Biochemist: The target is an endonuclease, with this sequence: MKIVWHSLPDFPDYEINRMGQIRRKSTGRVLKPFDDRRGYLRVSLNGKNVKVHILVAKMFVPNPHGYPIVDHKKGNKHDNRASQLEWCTIAENTRRAHALGLYPPPQEER

The binder is a nanobody, numbered sequentially rather than by an antibody scheme, and starts as: QVQLQESGGGLVQPGGSLRLSCSASGSTSSIFQLGWYRQALGKQRELVANILLAGVTNYIDSVKGRFTISRDNAKNMVYLQMNSLKPEDTAVYFCNAMTSESDDSNVVYAYWGQGTQVTVSS

Modelled complex:
């Protein structure tokens, strides 16, 4: 199976794939993500620090119910493959965090 | 803020075709998912199809092979081509857009059109 790269609409100088890798289009260099001290990986795109799992989910993970939270199915915040992400409710995210020993409670979205 | 306006609904005989269109205006650069939902009389609103930024499409089983969702990002349009229509496709069809407030938060907003009636009757 070949790796397919897609342009990021908000960052057209960059591409992303379903494995959660982001590269600069002009050089083909894959960016090295950094941890945001809460365990989420980020990349710098045009000087803006963006969460990798949010980019992957917006590009590749269906959100048919309009859920507000992108969550890691197995709790591994460094595993940003599209297959490992899901959209969920604030309540579902809180229940998973408590089951995994993580905190805090989410805010209600309308 | 995103505003959505549907068009293309109407009355059609079984086996016929319709093409629904939805135009998005306002803060459209924040849209990451577009979709069509439908609500039949006495039923809850249900997803019909959606399309993501990468062009990934999803359909409910009852419309697979008959309906095609597509988008034109330059025009901020989403379309639903409906072929081989059946009486059970009769519903109000709603355009939907999902936006994000910030790439630094998980906040997602949903916007809805006012709906367009599709009626399939012999």

Where does it sit?

Structural biologist: All structures and outcomes here are computed, and none is measured. The site centres on target residues 58 to 69, where a helix runs into a loop, plus nearby Trp87. The binder's CDR2 covers the target's hydrophobic Met59, Phe60, Val61 and Pro62. CDR1 meets target Lys58, Asn63 and Trp87, while CDR3 reaches target Gly66, Pro68 and Arg42.

Biochemist: What does Asn50→Tyr/Ser100→Ala do to binding?

Structural biologist: Predicted binding weakens. Binder Asn50 only grazes target Pro62 and Pro64, while binder Ser100 hydrogen-bonds to target Lys58. The candidate has no reliable pose, so either tyrosine's bulk or the missing serine hydroxyl could be responsible.

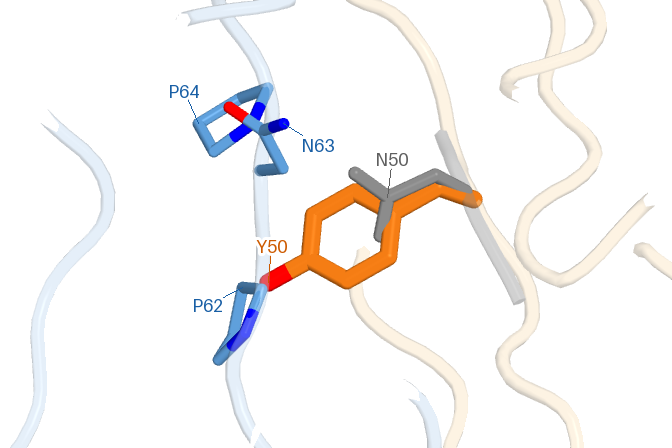
Asn50→Tyr, with the old side chain gray, the new one orange, and target Pro62, Asn63 and Pro64 blue. In every panel, a dashed line is a polar contact in that particular model; only those that persist from model to model count as bonds in the text.

Biochemist: Is Asn58→Tyr/Ser100→Tyr beneficial, detrimental or neutral?

Structural biologist: About neutral in the predictions, so the starting design remains the current lead. Binder Tyr100 gives up the hydrogen bond but lies against target Ile54 and Lys58. Binder Tyr58 only brushes target Pro62, where asparagine packs, and contacts from binder Leu53 and Asp103 drop out. Gains and losses may cancel.

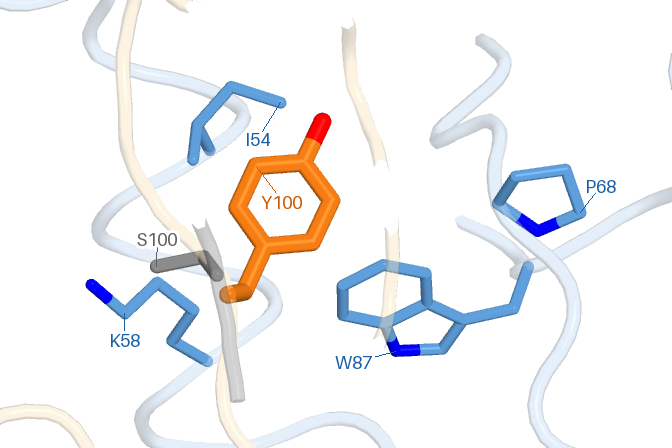
Ser100→Tyr beside target Ile54, Lys58, Pro68 and Trp87.

Biochemist: What happens with Ala54→Val?

Structural biologist: Binding is expected to deteriorate. Binder Ala54 nestles against target His6, Met59 and Phe60, with a backbone hydrogen bond to that methionine. The valine candidate cannot be placed confidently; a branched side chain may not fit where the backbones approach so closely.

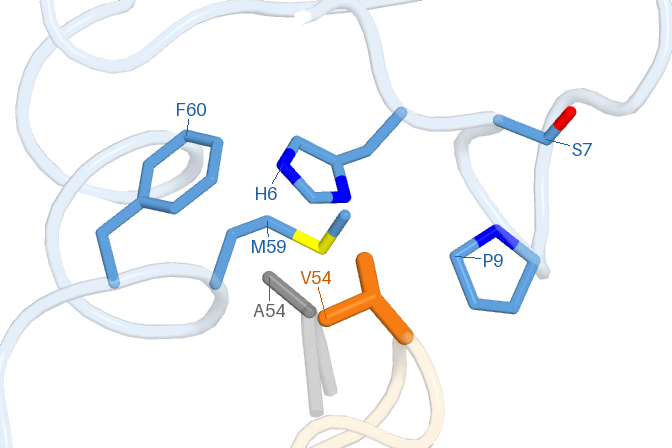
Ala54→Val among target His6, Pro9, Met59 and Phe60.

Biochemist: Does Gln33→Ser/Leu52→Phe/Val56→Tyr enhance affinity over the current lead?

Structural biologist: No, predicted affinity is greatly diminished, and the pose is uncertain. Binder Gln33 hydrogen-bonds to the backbone of target Asn63, which serine may not reach. Binder Leu52 spans target Met59 through Pro62, and binder Val56 skims target Arg18. Rings could crowd either spot, but the effects cannot be separated.

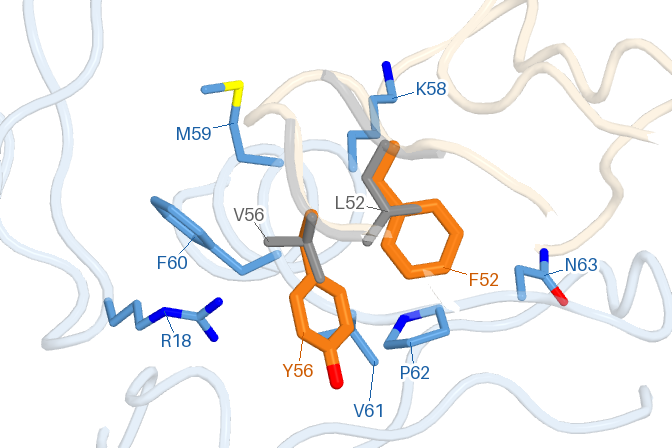
Leu52→Phe and Val56→Tyr, overlaid on the earlier pose, with target Arg18 and Lys58 through Asn63.

Biochemist: What consequence does Phe32→Asp/Gln33→Met/Ser100→Glu have?

Structural biologist: Modelled binding becomes weaker, with no dependable pose. Binder Phe32 rests on target Lys58 and Trp87. Acids could in principle pair with that lysine, but aspartate removes the ring, and methionine lacks the glutamine amide that can bond to target Asn63. Either loss could matter.

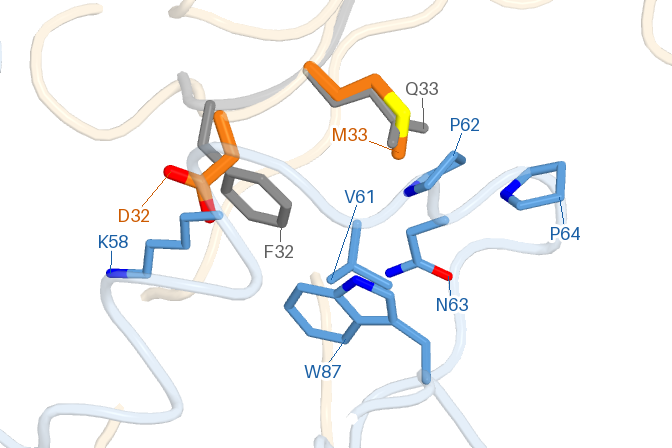
Phe32→Asp and Gln33→Met, overlaid on the earlier pose, with target Lys58, Asn63 and Trp87.

Biochemist: How would you label Phe32→Trp/Leu52→Phe/Val108→Ile?

Structural biologist: Detrimental, by prediction. Each swap enlarges a side chain already in contact, including binder Val108 against target Pro68 and Trp87. Overfilling is plausible, though there is no trustworthy pose to show it.

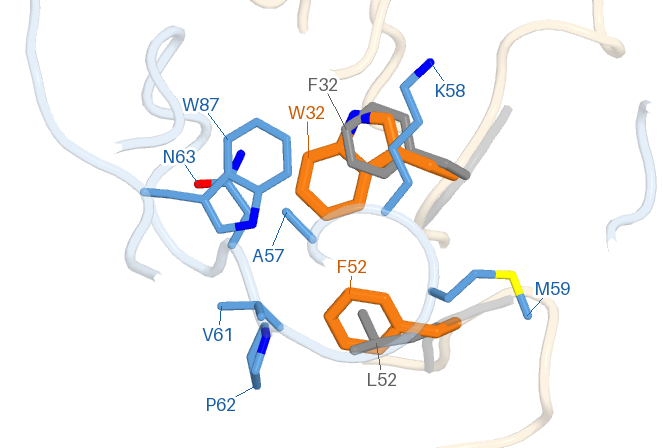
Leu52→Phe and Phe32→Trp, overlaid on the earlier pose, with target Lys58, Met59, Pro62 and Trp87.

Biochemist: What happens when the binder carries Phe32→Ile/Leu52→Phe/Leu53→Met?

Structural biologist: Computed binding deteriorates sharply. Binder Leu53 normally touches target Pro9, Lys58 and Met59; the new contacts are unresolved. All three positions stay hydrophobic, suggesting that this surface also demands a particular shape.

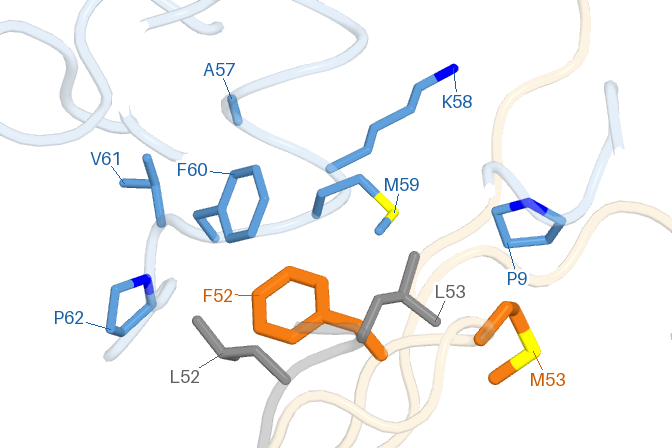
Leu52→Phe and Leu53→Met near target Pro9, Lys58, Met59 and Phe60.

Biochemist: Is affinity enhanced by Leu52→Trp/Ala54→Val?

Structural biologist: No, it is predicted to diminish, and no convincing pose emerges. Both swaps add bulk facing target Met59 and Phe60. The valine is already unfavorable alone, so tryptophan's share is unclear.

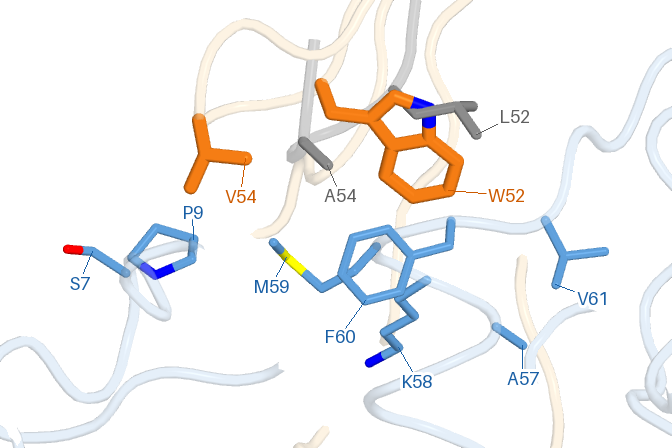
Leu52→Trp and Ala54→Val near target Pro9, Met59, Phe60 and Val61.

Biochemist: What does Gln33→Asn do?

Structural biologist: It weakens predicted binding. The amide survives on a side chain one carbon shorter. The pose is uncertain, but I infer that the hydrogen bond to the backbone of target Asn63 needs glutamine's reach.

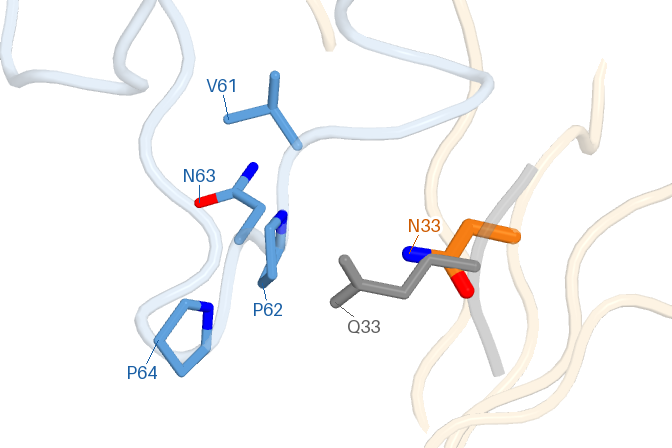
Gln33→Asn beside target Val61 through Pro64.

Biochemist: Which label fits Ser29→Ala/Phe32→Lys/Leu52→Tyr?

Structural biologist: Strongly detrimental, as modelled, with no settled pose. Binder Ser29 hardly meets target Asp10, so the other swaps seem likelier causes: one brings positive charge toward target Lys58, the other a bulky, polar-tipped ring toward the hydrophobic stretch.

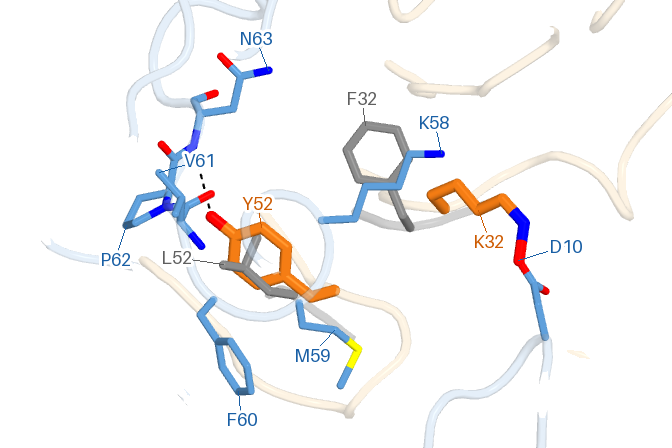
Leu52→Tyr and Phe32→Lys with target Asp10 and Lys58 through Asn63.

Biochemist: What happens with Ser100→Met?

Structural biologist: Binding is expected to improve, and this candidate becomes the current lead. Binder Met100 trades serine's contacts with target Lys58 for packing against target Trp87. Binder Val108 gains target Gly66 and Tyr67, while binder Asp103 loses target Val50. A flexible, sulfur-bearing chain suits an aromatic surface, which may outweigh the lost hydrogen bond.

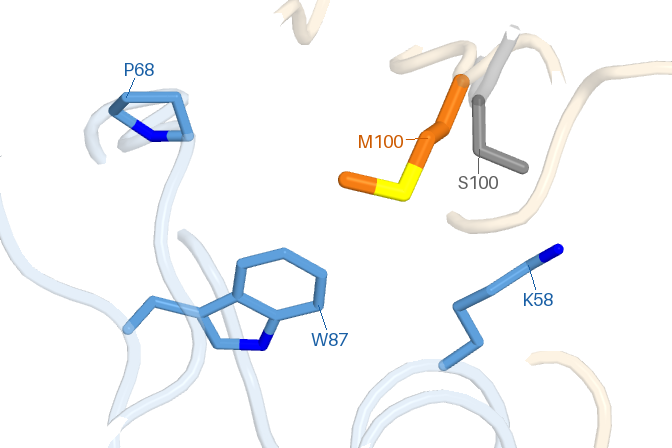
Ser100→Met with target Lys58, Pro68 and Trp87.

Biochemist: Does Phe32→Tyr/Leu52→Gly enhance affinity over that lead?

Structural biologist: No, computed affinity falls steeply. Binder Tyr32 keeps the ring's contacts and adds a hydrogen bond to target Asn63, but binder Gly52 loses the leucine's hold on target Met59 through Pro62. Stripping that hydrophobic cover probably costs more than the new contacts repay.

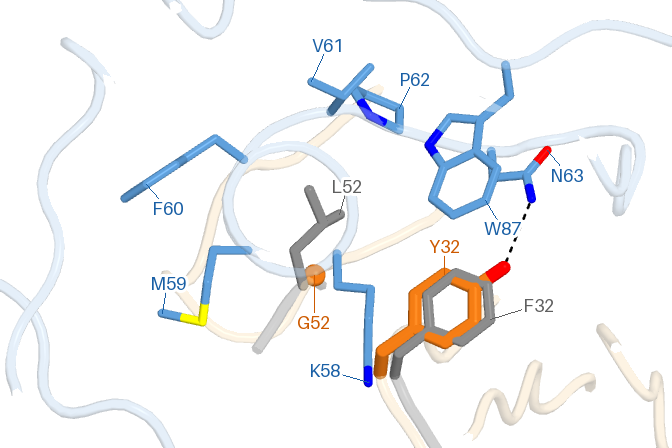
Phe32→Tyr and Leu52→Gly with target Lys58 through Asn63 and Trp87.

Biochemist: What is the consequence of Val108→Ile alone?

Structural biologist: Predicted binding becomes much weaker. Binder Ile108 keeps target Pro68 and reaches target Trp87, but loses valine's contacts with target Gly66 and Tyr67. The extra carbon may spoil the fit against that loop.

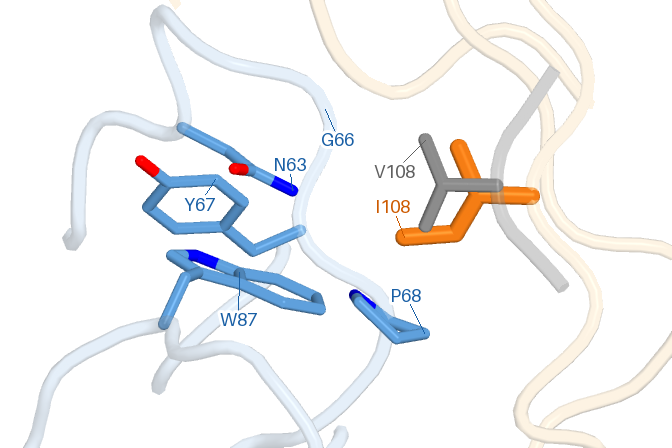
Val108→Ile beside target Gly66, Tyr67, Pro68 and Trp87.

Biochemist: And the label for Phe32→Lys on its own?

Structural biologist: Strongly detrimental in the predictions, and the binder cannot be placed reliably. Losing the ring of binder Phe32 against target Lys58 and Trp87, repulsion between the new lysine and target Lys58, or both could explain it.

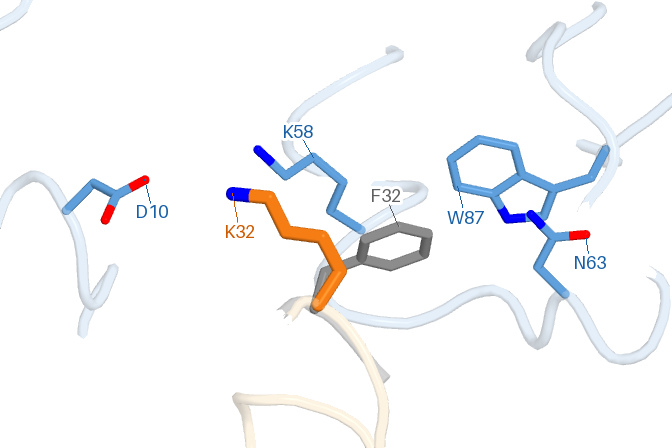
Phe32→Lys, overlaid on the earlier pose, with target Asp10, Lys58, Asn63 and Trp87.

Biochemist: What happens to binding with Ser29→Thr/Val108→Ile?

Structural biologist: It is expected to deteriorate, so the current lead still carries only Ser100→Met. Binder Ile108 again trades target Gly66 and Tyr67 for Trp87, and binder Thr29, like serine, just skims target Asp10. The contacts do not explain why the penalty is smaller than with the isoleucine alone.

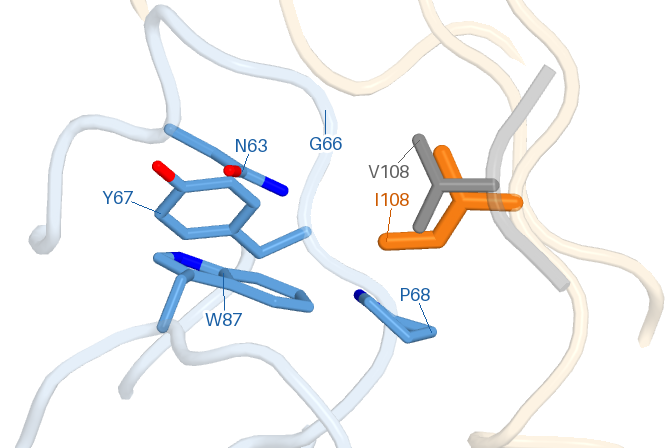
Val108→Ile with target Asn63, Gly66, Tyr67, Pro68 and Trp87.

Biochemist: Does Met98→Leu/Asn106→Ala enhance affinity?

Structural biologist: Yes, predicted affinity is greatly enhanced, and both swaps join the current lead. Binder Leu98 keeps target Gly66 and adds target Asn63, although binder Val108 loses that glycine. Binder Ala106, like the asparagine, is marginal to the interface. Leucine may fit the loop better, or shedding an underused amide may help; neither swap is isolated.

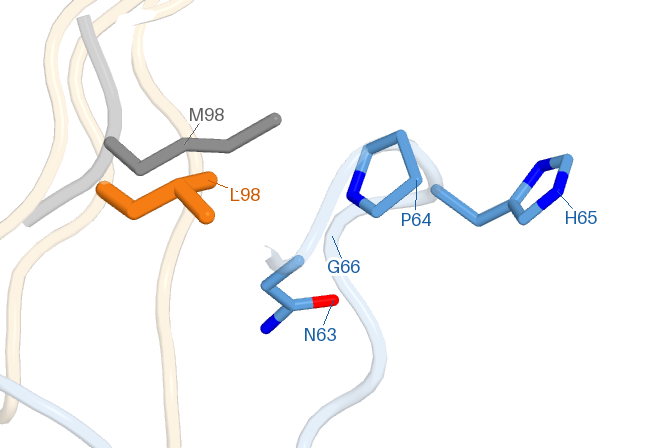
Met98→Leu beside target Asn63 through Gly66.

Biochemist: What does Val56→Ile/Asn58→Leu/Ser102→Thr do?

Structural biologist: Modelled binding becomes stronger, and all three are kept. Binder Ile56 reaches target Phe60, and binder position 58 moves from target Pro62 to Pro64. Binder Thr102 gains only glancing contacts, including target Phe11 and Lys48, while binder Leu52 loses target Met59. Broader hydrophobic cover may explain the gain, but the credit cannot be divided.

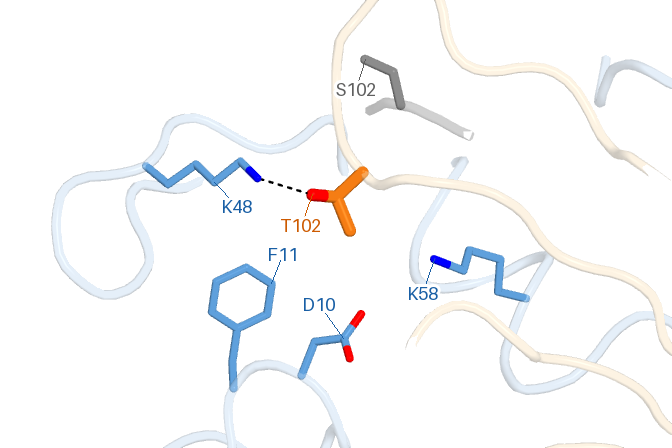
Ser102→Thr, with the old binder overlaid on the new pose, near target Asp10, Phe11, Lys48 and Lys58.

Biochemist: Is Ser29→Arg/Leu52→Phe beneficial, detrimental or neutral?

Structural biologist: Strongly detrimental, by prediction. Binder Arg29 still only grazes target Asp10, without a salt bridge. Binder Phe52 retains target Pro62 but loses Phe60 and Val61, and binder Ala54 loses its backbone bond to target Met59. The ring may pry CDR2 away.

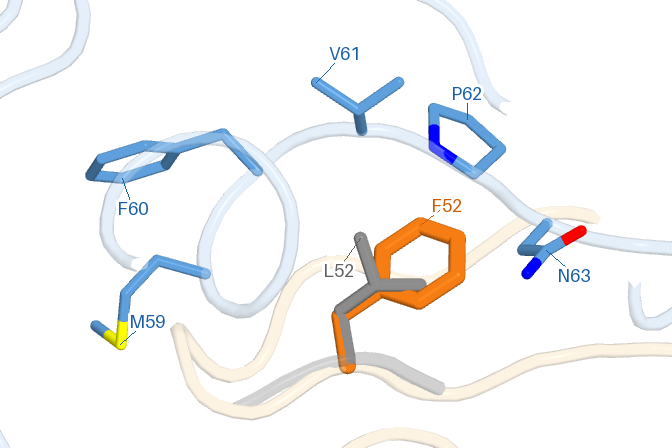
Leu52→Phe beside target Met59 through Asn63.

Biochemist: Which design comes out best overall?

Structural biologist: The one carrying Val56→Ile/Asn58→Leu/Met98→Leu/Ser100→Met/Ser102→Thr/Asn106→Ala, predicted to bind far better than the start, with a confidently modelled interface. Its sequence is: QVQLQESGGGLVQPGGSLRLSCSASGSTSSIFQLGWYRQALGKQRELVANILLAGITLYIDSVKGRFTISRDNAKNMVYLQMNSLKPEDTAVYFCNALTMETDDSAVVYAYWGQGTQVTVSS

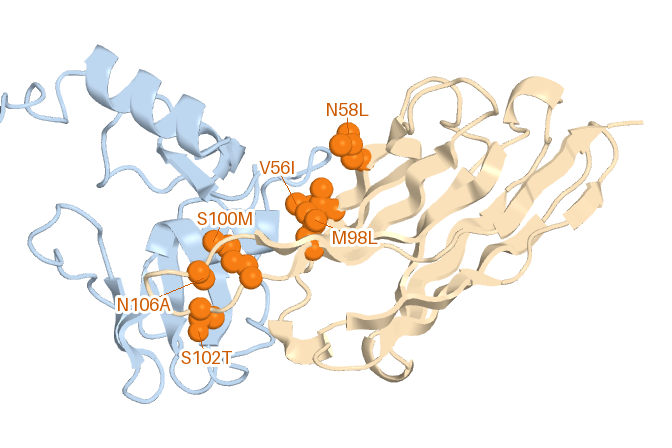
The final complex, with the target pale blue, the binder pale orange, and side chains differing from the start as orange spheres.

Biochemist: What does this target want from a binder?

Structural biologist: The predictions favor closely fitted hydrophobic side chains around a few polar anchors. In CDR2, that means Leu52, Leu53, a small Ala54, Ile56 and Leu58 over target Lys58 through Pro64. In CDR1, they favor Phe32's ring against target Lys58 and Trp87, and Gln33's long amide reaching target Asn63. In CDR3, Leu98 and Val108 line the target loop, while Met100 meets target Ile54, Lys58 and Trp87. Binder Tyr37 bonds to the backbone of target Pro64, and binder Asp104 pairs with target Arg42, though neither is varied.

The predictions disfavor lysine at binder position 32, a shorter amide at 33, and extra bulk at 54 or 108. Every candidate with a ring or glycine at binder position 52 also fares worse, though always alongside other swaps.